Scientist: Our target is IscX, a bacterial Fe-S assembly protein.

Its sequence is: MTEALYWDASYAVAKRLMTLYPDVDLETVTLRMIYNWVIALPEFQDDPQLANDELLEAIYQEWYEERNPL

The starting minibinder, 86 residues long, is: SNLEGPEQRAALLALREKRKIYLKNAIIRFKQRQKQLKAALKVAEGSNPPRARSIRNDMELREEKFPRESAIIKDKIAEIERELAQ

Backbone model:
């Protein structure tokens, strides 16, 4: 069972997005795309209105690093 | 492994340096993120148990990931050092 997801759990969110979009070209991924994907996750339980660029950038960075580990 | 001329040696030295910098930055980022999450956890534990569980899970995932990631980088550095010693 997947834990509930909140904005500041950025690594867990990134891992979930990577599971759903394992081959997405991250150069095409925008913060708006990340926002829309995250709020649509069934396990997302935070307030969508609390998103900000810093939180979305943290998710993007975790996703990028996981796909490019060295 | 064959060290052919100064160009190959210079390339190995540069790669070693880049990987050492990457490792140093990975350590700093891990520590900074765990500190930020720990502070957020203290707030959430008092007011939002589901959020606190989510933060603890994120911290645990990072605690599991980081030792494996850092060991891989250290092994790649050691491989370069063995090539330089030949």
């Amino acid at each position: 069972m997947t834990e509930a997801l909140y904005w500041d759990a950025s690594y867990a969110v990134a891992k979930r997005l990577m599971t759903l979009y394992p081959d997405v070209d991250l150069e095409t991924v925008t913060l708006r795309m990340i926002y829309n994907w995250v709020i649509a996750l069934p396990e997302f339980q935070d307030d969508p209105q609390l998103a900000n660029d810093e939180l979305l950038e943290a998710i993007y960075q975790e996703w990028y690093e996981e796909r490019n580990p060295l | 492994s064959n060290l052919e001329g100064p160009e190959q040696r210079a390339a190995l030295l540069a790669l070693r340096e880049k990987r050492k910098i990457y490792l140093k930055n990975a350590i700093i980022r891990f520590k900074q993120r765990q500190k930020q999450l720990k502070a957020a956890l203290k707030v959430a534990e008092g007011s939002n148990p589901p959020r606190a569980r989510s933060i603890r899970n994120d911290m645990e995932l990072r605690e599991e990931k980081f030792p494996r990631e850092s060991a891989i980088i250290k092994d790649k550095i050691a491989e370069i050092e063995r090539e330089l010693a030949q």

What does the site look like?

Colleague: It combines loop residues, including E3, A4, Y6, D8, P69 and L70, with a helical surface carrying S10, Y11, A12 and the acidic E62, E65 and E66. The binder meets it mainly through its second helix. All structures and effects on binding here are a prediction model's presumably sensible guesses, not measurements.

Scientist: How does the binder fare with S54V+N57Y?

Colleague: It ranks far worse than the start. In helix 2, S54 hydrogen-bonds to the backbone of target A4 and rests against Y6, while N57 touches target E3. Valine cannot make that hydrogen bond, and tyrosine needs more room than asparagine. The variant has no reliable placement, and either mutation could be responsible.

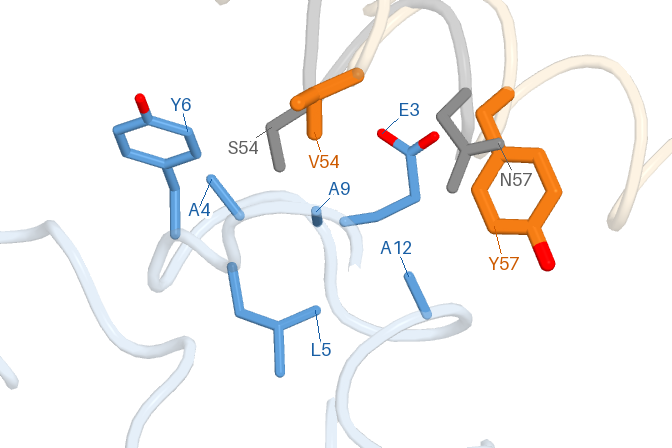
S54V+N57Y, with old side chains in gray, new ones in orange, and target residues including E3, A4 and Y6 in blue. Each close-up shows one of several predicted models, with close polar atoms joined by dashes; some don't hold up in repeat predictions, and the text doesn't count them.

Scientist: What about D58N+R62G?

Colleague: That pair underperforms badly in silico. On helix 2, D58 hydrogen-bonds to the backbone of target Y11 and A12. Binder R62 hydrogen-bonds to target S10, lies against Y11 and forms a salt bridge with E62. Removing one charge and the whole arginine side chain plausibly dismantles this network, and no convincing complex emerges.

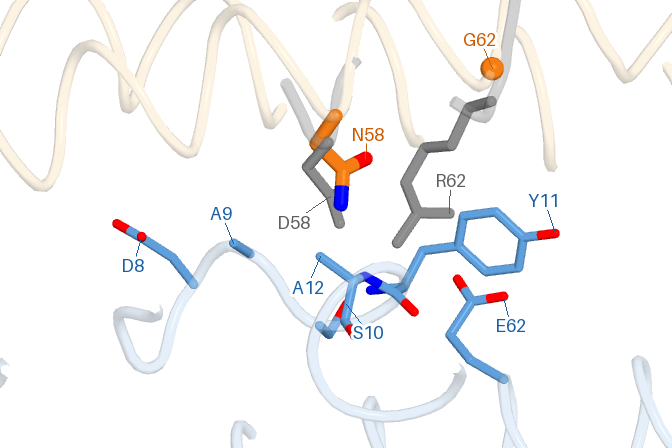
D58N+R62G superimposed on the earlier pose, near target S10, Y11, A12 and E62.

Scientist: And S54N alone?

Colleague: It is predicted to be severely damaging, with the binder's position left uncertain. Asparagine can form hydrogen bonds, but it is larger than serine. I infer that the space beside target A4 and Y6 suits a small hydroxyl group, so polarity alone is not enough.

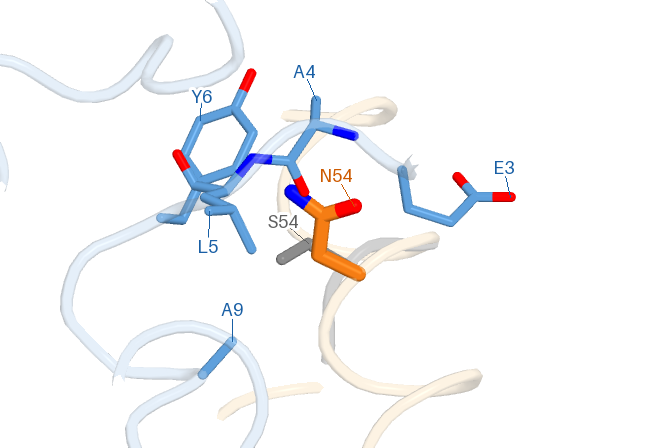
S54N overlaid on the earlier pose, beside target A4, L5 and Y6.

Scientist: What happens with R51Y?

Colleague: The design ranks worse. R51, early in helix 2, leans on target Y6 and forms salt bridges with D8 and D46. Tyrosine offers a ring for packing but no positive charge, which may explain the loss, though its own contacts cannot be placed reliably.

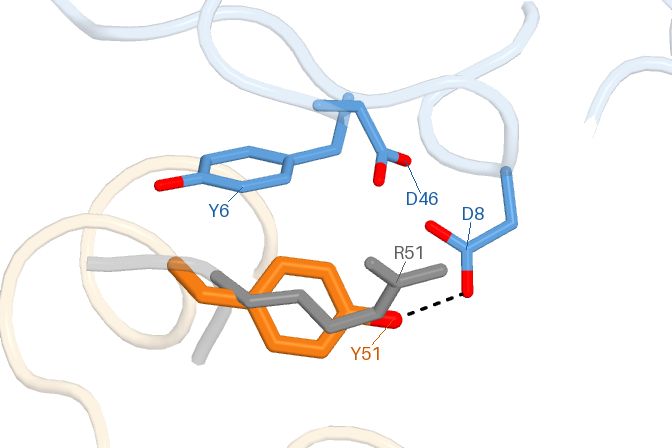
R51Y with target Y6, D8 and D46.

Scientist: How about L37N, in helix 1?

Colleague: It underperforms in silico, without a dependable docked arrangement. L37 only grazes target D8, so the contacts hardly explain this. Asparagine is less suited to helices than leucine and might unsettle the binder's fold.

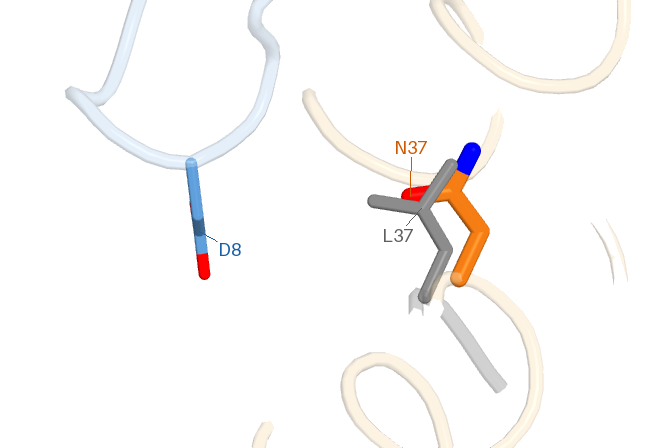
L37N beside target D8.

Scientist: What does R62M+I73V do?

Colleague: The modelled interface deteriorates sharply, leaving no trustworthy pose. Methionine cannot reproduce the arginine's polar links to target S10 and E62. Farther along helix 2, valine shortens a side chain that touches target L70. This trial cannot separate the two effects, and the start remains the parent sequence, our running best.

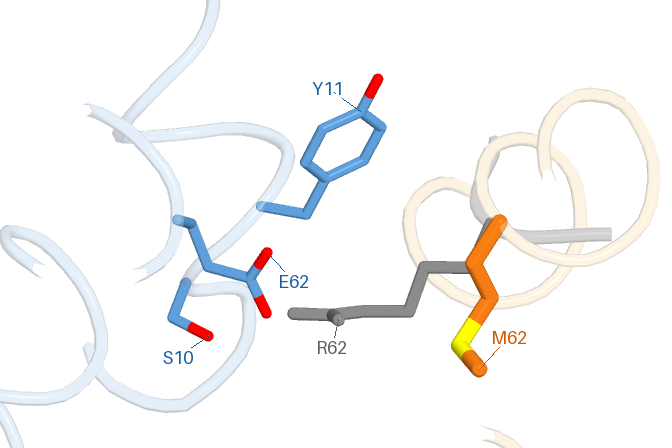
R62M placed on the earlier pose, with target S10, Y11 and E62.

Scientist: And E69Y?

Colleague: The modelled interface improves greatly. Binder E69, in helix 2, has no lasting contact with the target, whereas tyrosine lies against target E65 and P69. It probably helps by supplying a broad packing surface and removing a negative charge near an acidic patch. Elsewhere, binder R19 gains contact with target L70 and binder I72 with target P69, while binder N57 loses touch with target E3. E69Y enters the parent sequence.

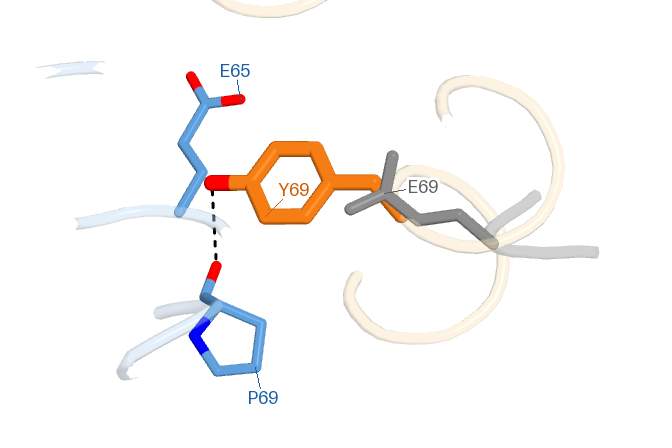
E69Y with target E65 and P69.

Scientist: On that background, what about Y22Q?

Colleague: It ranks better and is carried forward. Y22, in helix 1, rests on target L70, while glutamine only brushes it. That reduced contact does not explain the gain.

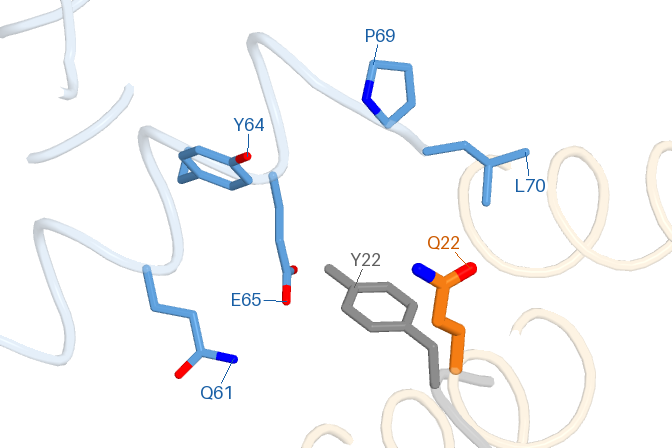
Y22Q near target Y64, E65, P69 and L70.

Scientist: How does E4S+K76A compare?

Colleague: It outperforms the parent sequence by a wide margin in silico. Binder position 4 lies in a loop and makes no persistent target contact with either side chain. Position 76, in helix 2, touches target L70 both before and after, and binder Q22 gains a hydrogen bond to the backbone of target P69. A compact, helix-friendly alanine may let that target loop settle, but neither mutation is tested alone. Both join the parent sequence.

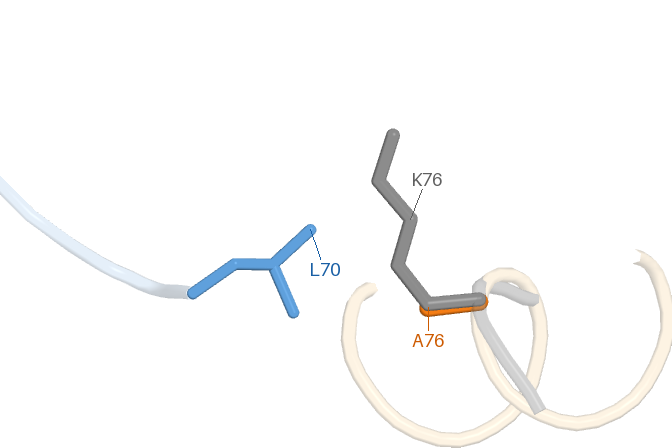
K76A beside target L70.

Scientist: What is the result for D58T?

Colleague: It ranks far worse, and the binder has no clear placement. Aspartate sits against target A9 and Y11 while bonding to the backbone of Y11 and A12. A carboxylate is well suited to accepting hydrogen bonds from backbone amides, and neutral, branched threonine probably cannot match that arrangement.

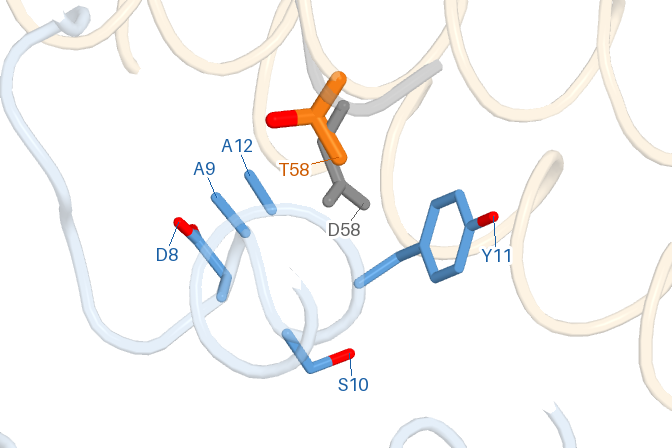
D58T superimposed on the earlier pose, near target A9, S10, Y11 and A12.

Scientist: And D58E+K65R?

Colleague: The pair is predicted to be highly damaging, although both charges are preserved. The binder sits differently. E58 still touches target Y11, but lacks the backbone bonds and approaches the similarly charged target E3. Binder K65 contacts target Y11 and bridges to E62 and E65, whereas arginine keeps only the E62 bridge and touches target A58. Side-chain geometry seems to matter, though the blame cannot be divided.

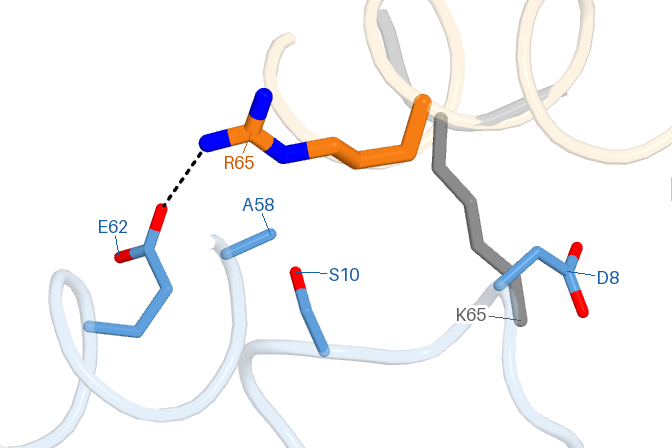
K65R with target D8, S10, A58 and E62, the old binder overlaid on the new pose.

Scientist: What about R51K+R62Q?

Colleague: It underperforms heavily in silico. In the parent sequence, R51 engages target Y6 and D8, and R62 engages target S10, Y11 and E62. The pose changes, and neither replacement holds a consistent contact. Losing both arginines, with their flat, hydrogen-bonding tips, may release two anchors at once.

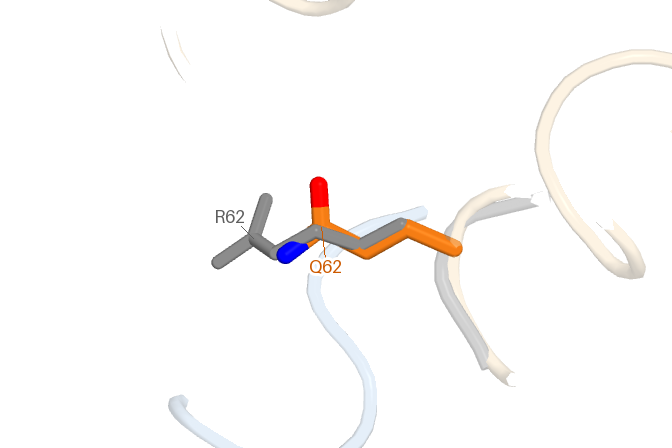
R62Q with the old binder overlaid on the new pose and no target residue near enough to draw.

Scientist: How does N48V fare?

Colleague: It is predicted to be tolerated, ranking about level. The asparagine, in a binder loop, only skims target Y6, while valine packs against it. The added nonpolar contact brings no evident advantage, so the parent sequence keeps N48.

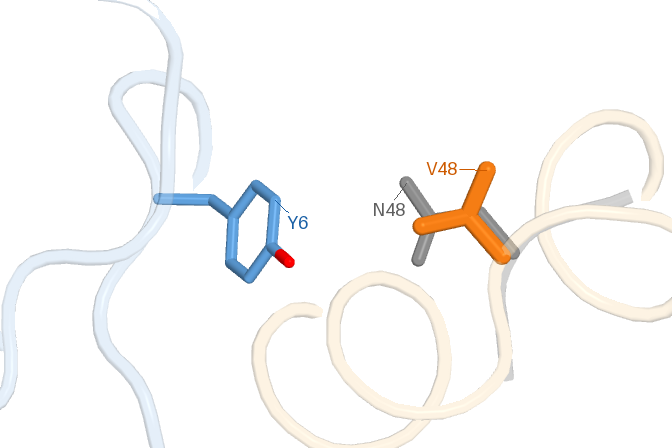
N48V beside target Y6.

Scientist: And R51K by itself?

Colleague: That ranks worse. The binder shifts, and lysine maintains neither the packing against target Y6 nor the salt bridge with D8. Positive charge alone appears insufficient. Arginine's longer reach and planar end probably let it serve the ring and the acid together.

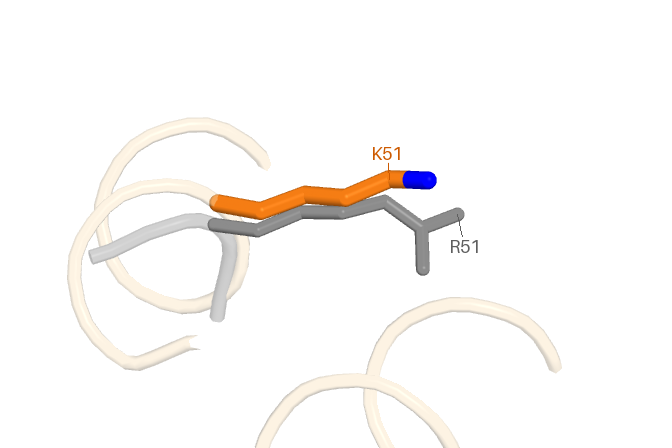
R51K with the old binder superimposed on the new pose and no target residue within drawing distance.

Scientist: What does Q22M do?

Colleague: The ranking is essentially unchanged. Glutamine's hydrogen bond to the backbone of target P69 gives way to methionine packing against target L70. The two interactions may be of similar value, and Q22 stays.

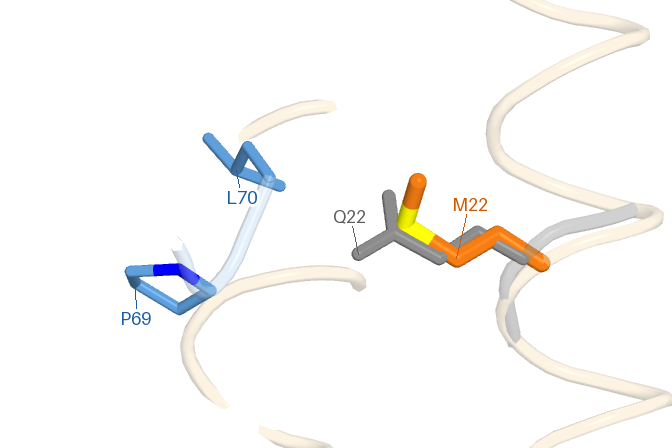
Q22M with target P69 and L70.

Scientist: How about R51K+D58E?

Colleague: The modelled interface deteriorates greatly. In an altered pose, K51 loses the arginine's hold on target Y6 and D8. E58 gives up the bonds to target Y11 and A12 and lies near target E3, where repulsion is possible. Since R51K alone costs less, the longer acid probably adds to the damage.

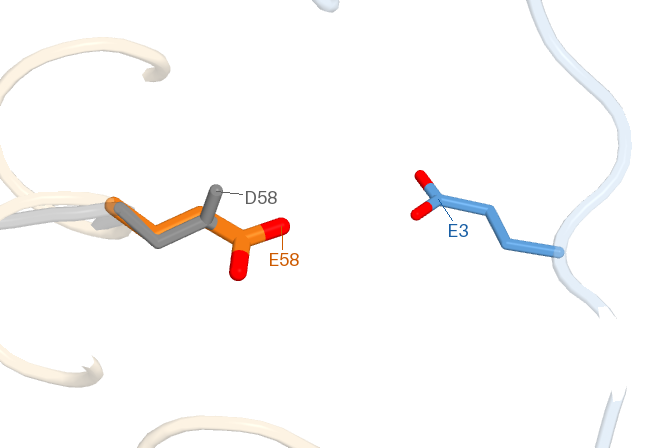
D58E near target E3, with the old binder placed on the new pose.

Scientist: And D58Y?

Colleague: It is predicted to be very damaging, and no credible complex results. A bulky, neutral ring replaces the small carboxylate at the backbone of target Y11 and A12. As with the other replacements here, the likely problem is losing aspartate's combination of length and charge.

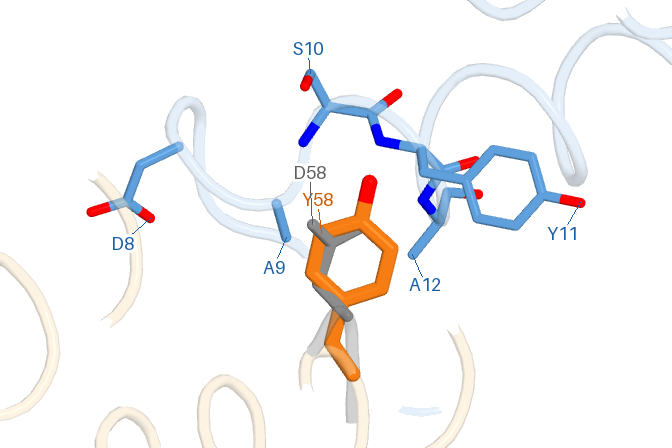
D58Y overlaid on the earlier pose, near target D8, A9, Y11 and A12.

Scientist: What happens with R51W?

Colleague: It underperforms in silico. Tryptophan cannot form the salt bridge to target D8, and in the changed pose it finds no stable contact, even with target Y6. An aromatic surface seems no substitute for arginine here.

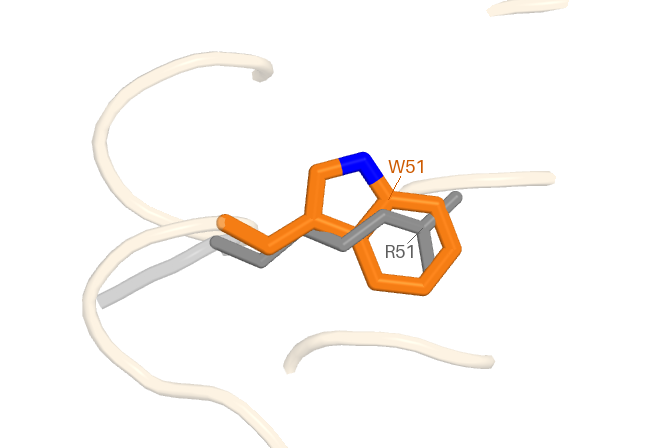
R51W with the old binder overlaid on the new pose and no target residue close enough to show.

Scientist: Which design ranks best overall?

Colleague: The one carrying E4S+Y22Q+E69Y+K76A. It ranks far better than the start, and its interface is predicted with confidence.

Its sequence is: SNLSGPEQRAALLALREKRKIQLKNAIIRFKQRQKQLKAALKVAEGSNPPRARSIRNDMELREEKFPRYSAIIKDAIAEIERELAQ

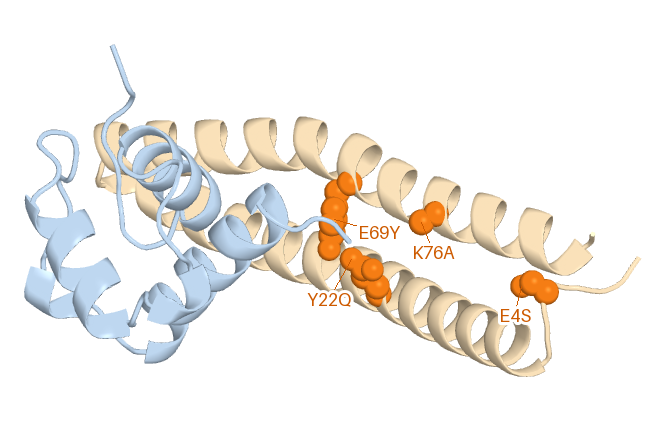
The whole final complex, with the target pale blue, the binder pale orange, and side chains that differ from the start as orange spheres.

Scientist: So what does this target want from a binder?

Colleague: The predictions favor a closely fitted set of polar side chains along helix 2. These are aspartate at 58 for the backbone of target Y11 and A12, a small serine at 54 for the backbone of target A4 and Y6, and arginine at 51 for target Y6 and D8. Binder R62 and K65 complement the acidic target helix, though they are only changed alongside other residues. Binder L61 against target Y11 and A12, and binder R29 paired with target E65, also appear in the model but are untested.

Around target P69 and L70, the predictions favor packing, most clearly from tyrosine at binder position 69, accompanied by R19, I72 and A76. Glutamine and methionine do about equally well at binder position 22.

They argue against replacing binder D58, enlarging S54, putting lysine or an aromatic ring at 51, or exchanging L37 for asparagine. Keeping a charge does not guarantee keeping an interaction, and an extra contact does not always improve predicted binding.